# Fitting an antibody to a DUF982 protein

An aspartate sits in a loop of the target, a DUF982 domain-containing protein from the Rhizobium/Agrobacterium group, held by two arginines of our starting antibody Fv. All structures and binding changes here are computed, not measured.

Target: MATGDWEKPVIIALPGFAHREVAGPFEALALLNEGWPTMAGAPFIKAKVACRAALEDRITPEQARRDFERAAREASRFQR

Starting binder: VH: EVQLQQSGAELVRAGSSVKMSCKASGYTFTKRYMNWVKQRPGQGLEWIGYINPGDGSTKYNEKFKGKTTLTVDKSSSTAYMQLRSLTSEDSAVYFCARISRLRRNGLFLYWGQGTTLTVSS VL: DISMTQGTSSLSARLGDRVTISCRASQDVNRNVNWYQQKPDGTVSLLIYYADILYSGVPSRFSGSGSGTDYSLTISTLEQEDIATYFCQQTNSLPFTFGGGTKLEIK

Computed backbone of the complex, before any changes:
């Protein structure tokens, strides 16, 4: 049963966010804006733009999900 | 372009019922919840409820249960609000407003122009 | 129900002034606060969502801030077109509730 905009939540395991389930663009944007591990990469910027666009009904939630996943993968690389 | 076009001003007698409309265009009508909001002078804005146009399911603010009925006509992409047993307290401007997604997030991206209801005794 | 209180129902300021409109929730709303503008002709539009995110197309002179129970909307440099009534809204829980509005006038 879906509790957010994304049928499948994105699972992240980053410092400060360990084992978080992210259910949609609103939750994702909140995380990106508060303590995201890296703010330098193109995936981070694209994820923020995409999540805002999804919340403003300019793109689908699923499009934003893909960009957020990329940002999460990029952030995990900077941990090790 | 998303547009919500509401029906015209109404002047009705106390005790009667009224049904006003909100015609939607520029998006897939069944994919976004429609909300209704009441504005009385000096009372600010009050959320009345929402309807899922896909299946007709509704959620009402308890304050408006029994007063209001929300419906949709999918074929005309139109949402309706009926108010019954009208009193002077029902005199207000009523807005339809569409949220940003199908689920209930309360972010009202688009508003209709409002329908003024005046209830006379 | 969560009540939203705007402490000022009417506010006058001069062109170019910095204007701040406050909004207090009766309990923590976890930054689930939006701000709307209602022009004198009755037209309502979104300005700010999630306390501080500027809706695309809204002039950058508008900003939002706050957390917990205390939130505010700021217009950094007041312009003539900003004559309007401003409403905060909480979406943390149903029923969605609005502040009483702050009517902004230019003197």
């Amino acid at each position: 049963m879906a509790t957010g905009d994304w049928e499948k939540p994105v699972i992240i395991a980053l410092p400060g966010f360990a084992h978080r389930e992210v259910a949609g663009p609103f939750e994702a944007l909140a995380l990106l804006n508060e303590g995201w591990p890296t703010m330098a990469g193109a995936p981070f910027i694209k994820a923020k733009v995409a999540c805002r666009a999804a919340l403003e009904d300019r793109i689908t939630p699923e499009q934003a999900r893909r960009d957020f996943e990329r940002a999460a993968r990029e952030a995990s690389r900077f941990q090790r | 372009e998303v547009q919500l076009q509401q029906s015209g001003a109404e002047l009705v007698r106390a005790g009667s019922s009224v049904k006003m409309s909100c015609k939607a265009s520029g998006y897939t009508f069944t994919k976004r919840y429609m909300n209704w909001v009441k504005q009385r002078p000096g009372q600010g804005l009050e959320w009345i409820g929402y309807i899922n146009p896909g299946d007709g399911s509704t959620k009402y603010n308890e304050k408006f249960k029994g007063k209001t009925t929300l419906t949709v006509d999918k074929s005309s992409s139109t949402a309706y609000m009926q108010l019954r047993s009208l009193t002077s307290e029902d005199s207000a401007v009523y807005f339809c407003a569409r949220i940003s997604r199908l689920r209930r997030n309360g972010l009202f991206l688009y508003w209709g122009q409002g329908t003024t209801l005046t209830v006379s005794s | 129900d969560i009540s939203m209180t705007q402490g000022t129902s009417s506010l006058s300021a001069r062109l170019g002034d910095r204007v701040t409109i406050s909004c207090r929730a009766s309990q923590d709303v976890n930054r689930n606060v939006n701000w709307y503008q209602q022009k004198p002709d009755g037209t309502v539009s979104l300005l700010i969502y999630y306390a501080d995110i500027l809706y695309s197309g809204v002039p950058s002179r508008f900003s939002g801030s706050g957390s917990g129970t205390d939130y505010s909307l700021t217009i950094s440099t007041l312009e003539q077109e900003d004559i309007a009534t401003y409403f905060c809204q909480q979406t943390n829980s149903l029923p969605f509730t609005f502040g009483g509005g702050t009517k902004l006038e230019i003197k």

Binder residues are marked HC (heavy chain) or LC (light chain); unmarked ones, like that aspartate, D57, are the target's. Numbering runs sequentially along each chain. Each step modifies the running best and is compared with it.

## Around the acidic pair

Step 1. HC R32 salt-bridges D57, HC L109 rests against E56 and D57, and LC I53 against L29 and R52. What happens to affinity with HC R32H, HC L109W and LC I53Q?

Prediction: Modelled affinity falls sharply, so the starting design stays. No reliable pose emerges. Losing a salt bridge and crowding the acidic pair are both plausible causes.

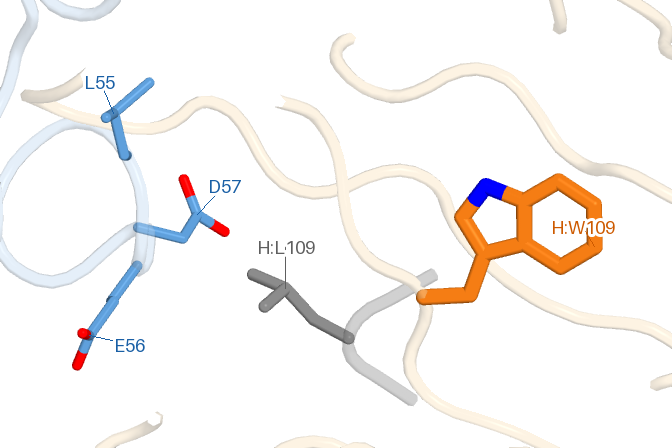
HC L109W beside target L55, E56 and D57, with the old side chain gray, the new one orange and target residues blue. Here and below, any dashes link polar atoms that lie close in one sampled model; a bond that most other predictions lack is treated as absent in the text.

## The hydrophobic patch and its surroundings

Step 2. HC L102V, HC N105S and LC D52N replace residues with no consistent target contact. Do they favour binding or disfavour it?

Prediction: They strongly favour computed binding, and become part of the running best. HC V102 nestles against D5, P25, F26 and L55, and HC S105 against F26 and L55, while LC N52 stays free. HC L107 also reaches L55, and HC R101 gains a backbone hydrogen bond to D57. Smaller side chains may let the loop settle onto this largely hydrophobic patch, though no single substitution can claim the credit.

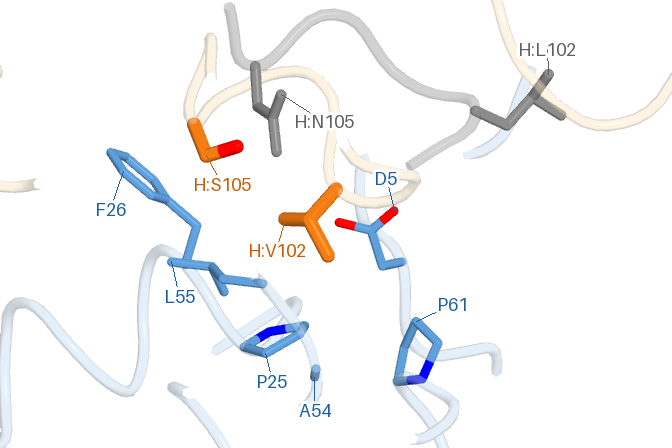
HC L102V and HC N105S near target D5, P25, F26 and L55.

Step 3. HC K31 makes no lasting contact with the target. Does HC K31D raise binding?

Prediction: It doesn't; modelled binding is flat, and lysine stays. The aspartate finds no partner either, which may explain why reversing the charge matters little, although HC V102 slips off F26 and HC L107 off L55.

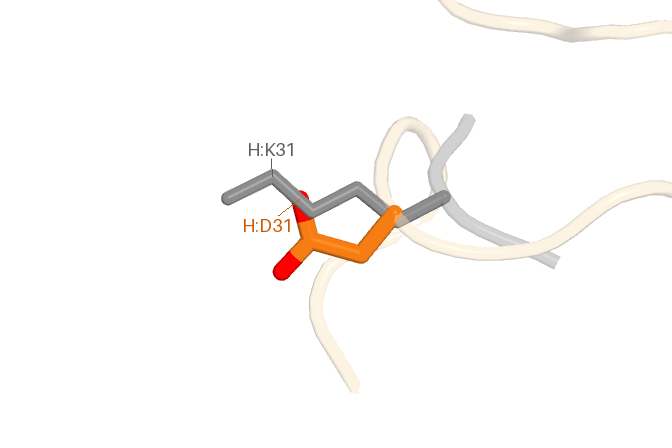
HC K31D, with no target residue close enough to draw.

Step 4. LC Y50 leans on A30. How would you describe the impact of LC Y50L on binding?

Prediction: Positive, most likely, and the substitution is kept. Leucine touches F26, L29 and A30, while LC N52 now hydrogen-bonds to N33 and LC I53 presses against it. A compact hydrophobic side chain probably fits this helix better than a ring.

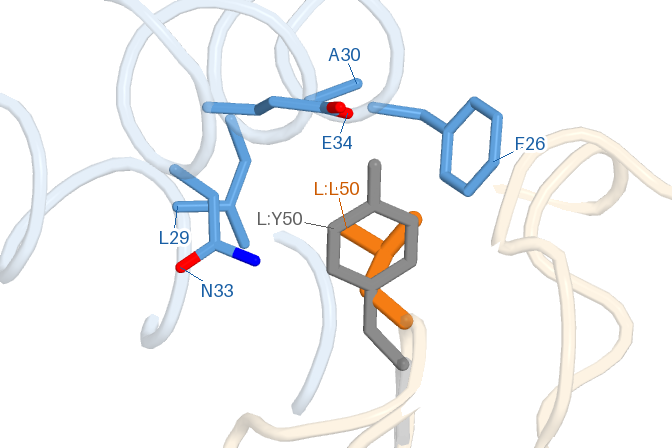
LC Y50L beside target F26, L29, A30 and N33.

Step 5. HC R32 pairs with D57, HC V102 covers the hydrophobic patch, and LC N52 bonds to N33. What would you predict for complex formation with HC R32K, HC V102D and LC N52T?

Prediction: It is expected to be strongly disfavoured, and the set is dropped. HC K32 keeps the salt bridge, but HC D102 makes only a backbone hydrogen bond to D5, and LC T52 releases N33. Neighbouring contacts with N33, L55 and D57 also go. Charge on the hydrophobic patch is a reasonable suspect.

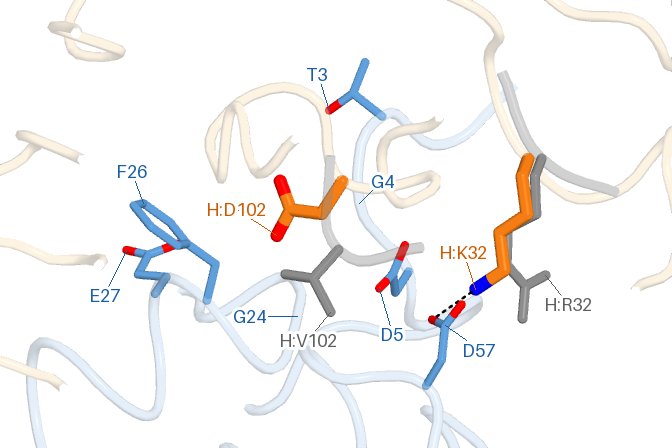
HC V102D and HC R32K with target D5, F26, E27 and D57.

## Between E56 and the patch

Step 6. LC Y55 lies against E56. A basic question: what does LC Y55E do to affinity?

Prediction: It greatly reduces predicted affinity, so tyrosine stays. The pose is uncertain, but repulsion between neighbouring glutamates would explain the loss.

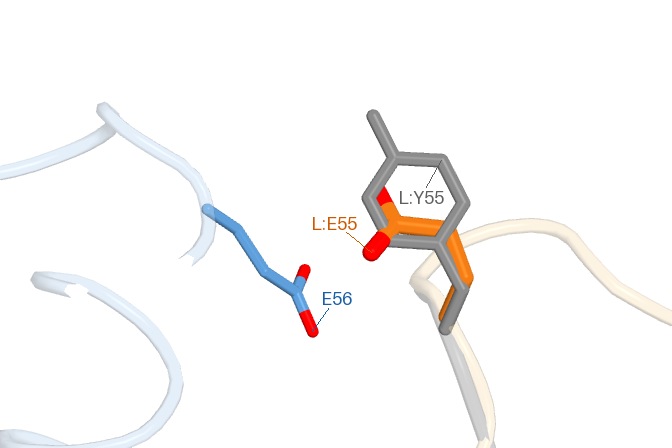
LC Y55E beside target E56.

Step 7. HC V102 touches D5, P25, F26 and L55. What happens to affinity when HC V102K is introduced?

Prediction: Computed affinity falls steeply, and valine stays. The complex has no dependable arrangement. Even with acidic D5 nearby, a long, charged side chain seems ill suited to this greasy surface.

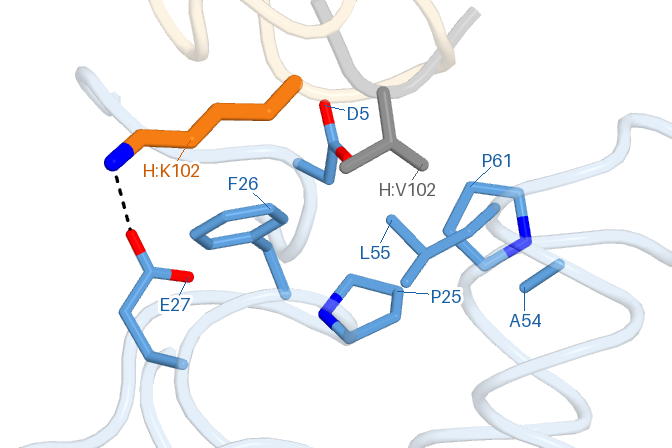
HC V102K among target D5, P25, F26 and L55.

Step 8. HC L109 contacts E56 and D57, LC R31 salt-bridges E34, and LC L50 meets F26, L29 and A30. Do HC L109A, LC R31K and LC L50Y favour binding or disfavour it?

Prediction: They heavily disfavour modelled binding and are discarded. New contacts cannot be assigned. Undoing step 4 probably hurts, and alanine may leave a gap beside the acidic pair.

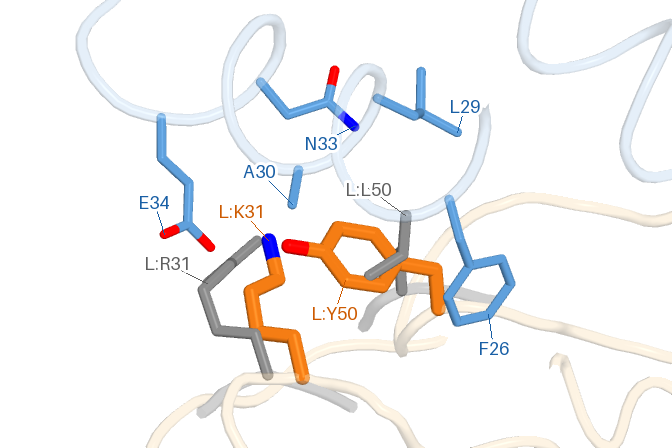
LC L50Y and LC R31K near target F26, L29, A30 and E34.

Step 9. LC Y55R replaces the tyrosine resting on E56. Does it raise binding?

Prediction: It doesn't; predicted binding is about level, and the running best stands. Arginine still lies against E56, without a salt bridge. Elsewhere, gains such as an HC S100 hydrogen bond to D57 may offset losses such as one from LC S56 to E56. This position apparently tolerates positive charge far better than negative.

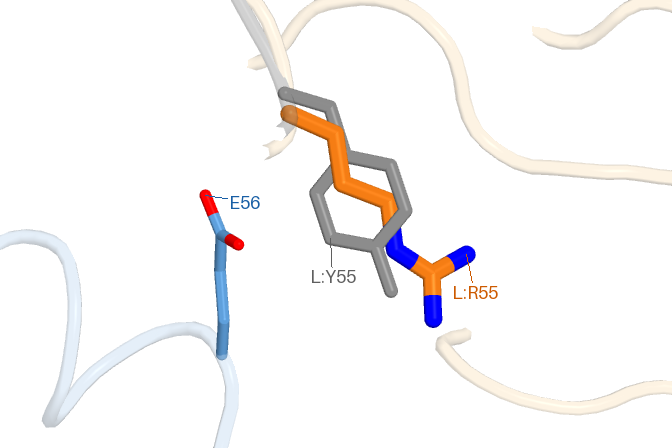
LC Y55R beside target E56.

Step 10. HC L109 sits on E56 and D57, LC Y49 touches L55 and hydrogen-bonds to E56, and LC Y55 flanks E56. How would you describe the impact of HC L109W, LC Y49G and LC Y55R?

Prediction: Very negative, most likely, so none is kept. The binder cannot be placed reliably. Since LC Y55R alone is neutral, suspicion falls on the bulky tryptophan, the missing LC Y49 ring, or both.

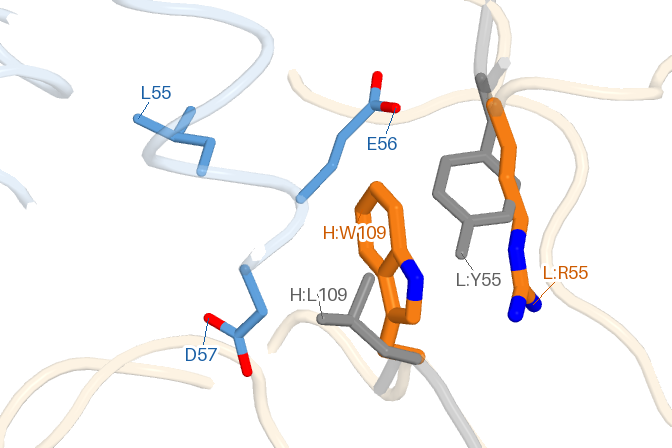
HC L109W and LC Y55R with target L55, E56 and D57.

## The third HC loop and its neighbours

Step 11. HC I99 grazes D57, HC V102 occupies the patch, and LC Y49 holds L55 and E56. How should complex formation respond to HC I99F, HC V102A and LC Y49L?

Prediction: It is predicted to be strongly disfavoured, and the running best holds. With no trustworthy pose, the cause is open, though leucine cannot supply tyrosine's hydrogen bond and alanine offers the patch less surface.

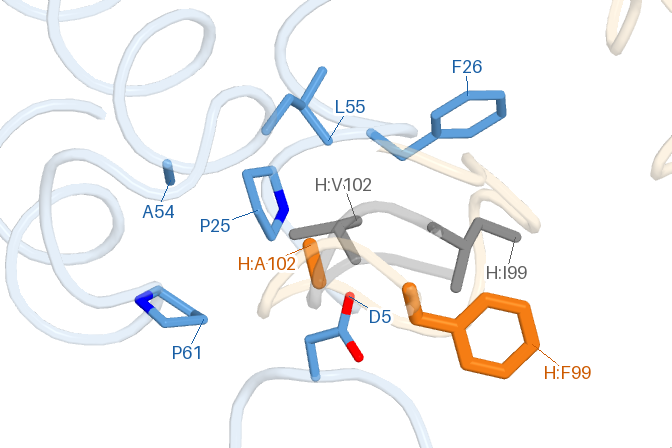
HC V102A and HC I99F near target P25, F26, L55 and P61.

Step 12. HC R104 lies against F26. What does HC R104I do to affinity?

Prediction: It reduces computed affinity severely, so arginine stays. No clear pose remains. Arginine's reach and flat charged tip may suit the aromatic ring and nearby acids in a way isoleucine cannot.

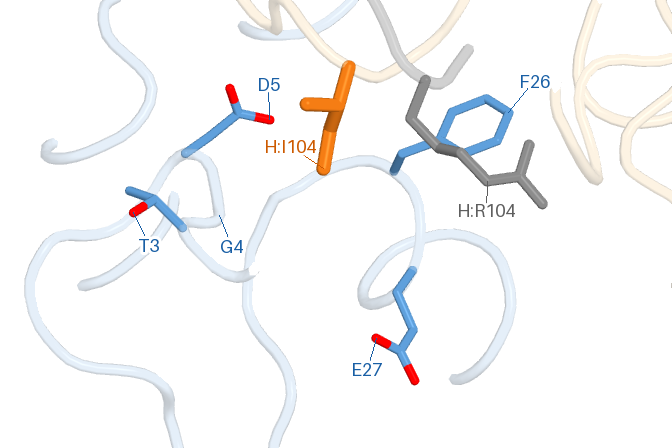
HC R104I near target D5, F26 and E27.

Step 13. HC V102 and HC S105 share F26 and L55, while LC L50 spans F26, L29 and A30. What happens to affinity with the reversions HC V102L, HC S105N and LC L50Y?

Prediction: Modelled affinity drops a long way, and they are rejected. HC L102 touches only D5, HC N105 merely brushes F26 and L55, and LC Y50 misses L29. HC R104 trades F26 for T3, and HC S100 and HC L107 lose L55. The larger residues seem to lift the loop off the patch.

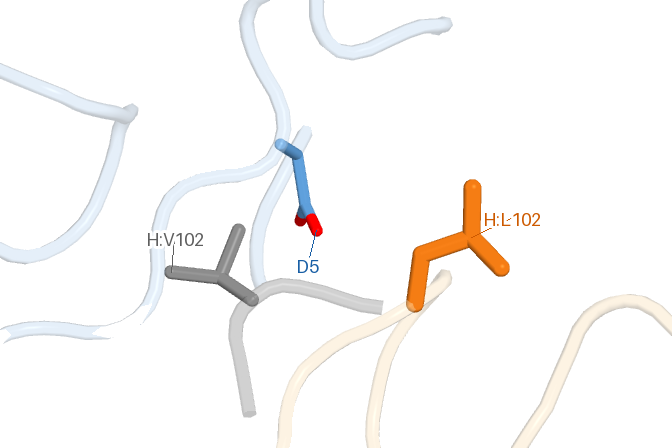
HC V102L beside target D5.

Step 14. HC V102I replaces the valine contacting D5, P25, F26 and L55. Does it favour binding or disfavour it?

Prediction: Neither, it seems, and valine remains. Isoleucine keeps those contacts and adds P61. Like valine, and unlike leucine, it branches next to the backbone, which may be the shape that fits.

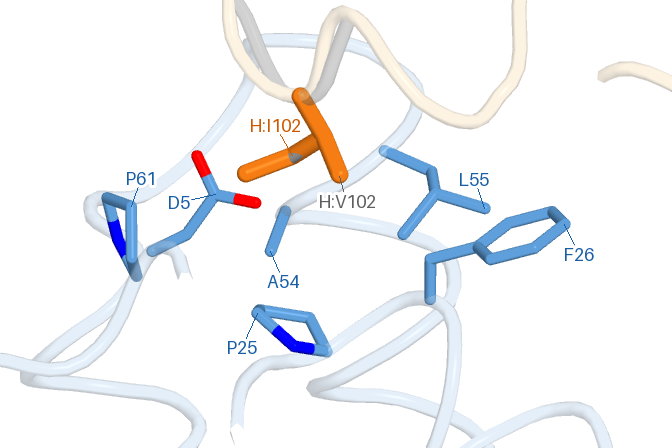
HC V102I among target D5, P25, F26, L55 and P61.

Step 15. HC R101 touches P61 and makes a backbone hydrogen bond to D57, LC N32 skims F26, and LC S56 hydrogen-bonds to E56 and R58. Do HC R101V, LC N32R and LC S56Q raise binding?

Prediction: They do raise predicted binding, giving a new running best. HC V101 keeps both contacts and also presses on D57. LC R32 rests on F26 and salt-bridges E27. LC Q56 gives up E56 but bonds to and leans on R58, while HC V102 leaves D5. The new salt bridge is an appealing explanation, but its effect is not isolated.

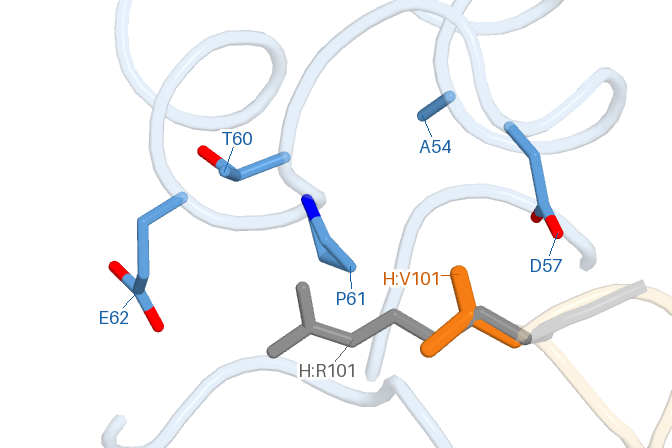
HC R101V near target A54, D57 and P61.

Step 16. HC L107 nestles against L55. How would you describe the impact of HC L107W on binding?

Prediction: Strongly negative, most likely, so leucine stays. The pose becomes unreliable, perhaps because tryptophan is too large for the space beside L55.

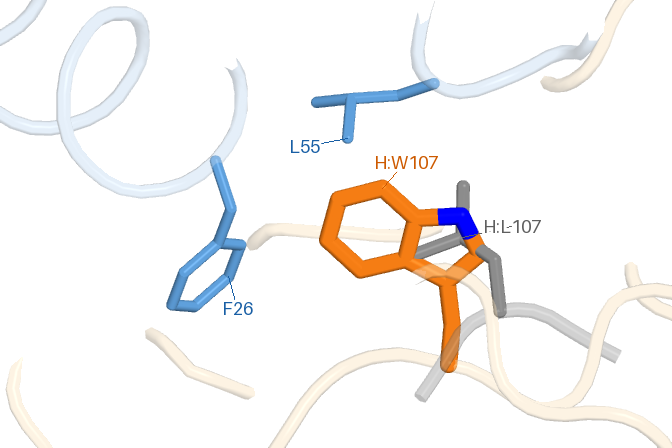
HC L107W beside target F26 and L55.

## The rim near E34

Step 17. LC R31 now only grazes N33 and E34. What would you predict for complex formation with LC R31K?

Prediction: It is expected to be essentially unaffected, and arginine stays. Lysine just brushes E34, so swapping one positive residue for another here probably disturbs little.

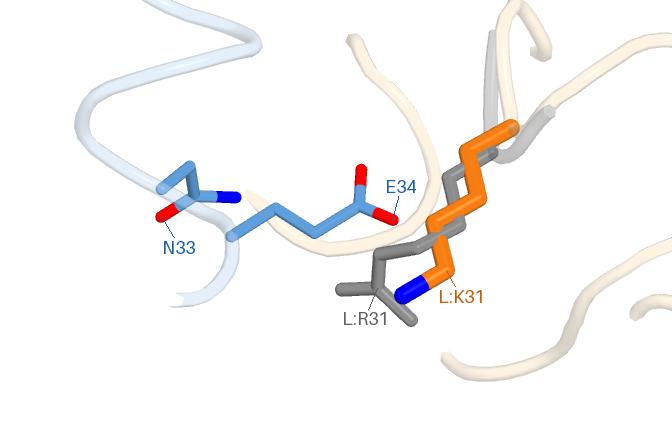
LC R31K beside target N33 and E34.

## What this target wants

The overall best design comes from step 15 and is predicted to bind far better than the start. It carries HC R101V, HC L102V, HC N105S, LC N32R, LC Y50L, LC D52N and LC S56Q.

Final binder: VH: EVQLQQSGAELVRAGSSVKMSCKASGYTFTKRYMNWVKQRPGQGLEWIGYINPGDGSTKYNEKFKGKTTLTVDKSSSTAYMQLRSLTSEDSAVYFCARISVVRRSGLFLYWGQGTTLTVSS VL: DISMTQGTSSLSARLGDRVTISCRASQDVNRRVNWYQQKPDGTVSLLIYLANILYQGVPSRFSGSGSGTDYSLTISTLEQEDIATYFCQQTNSLPFTFGGGTKLEIK

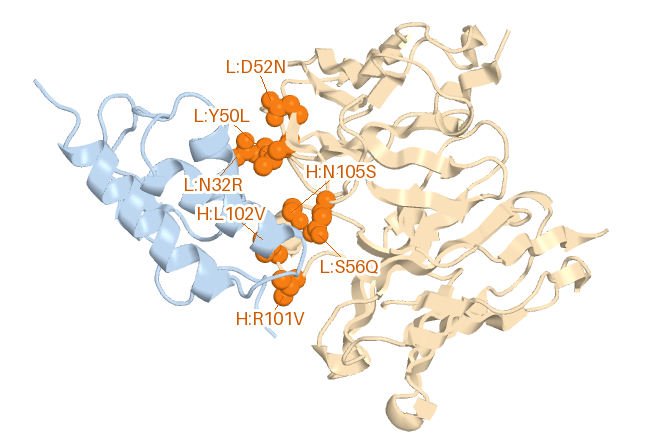
The whole final complex, with the target pale blue, the binder pale orange and side chains that differ from the start as orange spheres.

On the P25, F26 and L55 patch, the predictions favour a close fit: valine or isoleucine at HC 102, arginine at HC 104 and leucine at HC 107. Small serine at HC 105 belongs to that fit, though it is never tested alone. Along the same helix, leucine beats tyrosine at LC 50.

Around the acidic residues, the favoured design supplies positive charge and packing. HC R32 and HC R98 pair with D57, LC R32 pairs with E27, and LC Y49, LC Y55 and HC L109 surround E56. Most of these roles are inferred from contacts and combined substitutions.

The predictions argue against charge at HC 102, an acid at LC 55, isoleucine at HC 104 and tryptophan at HC 107. Every combination that alters HC L109 or LC Y49 also fares badly, so both look best left alone.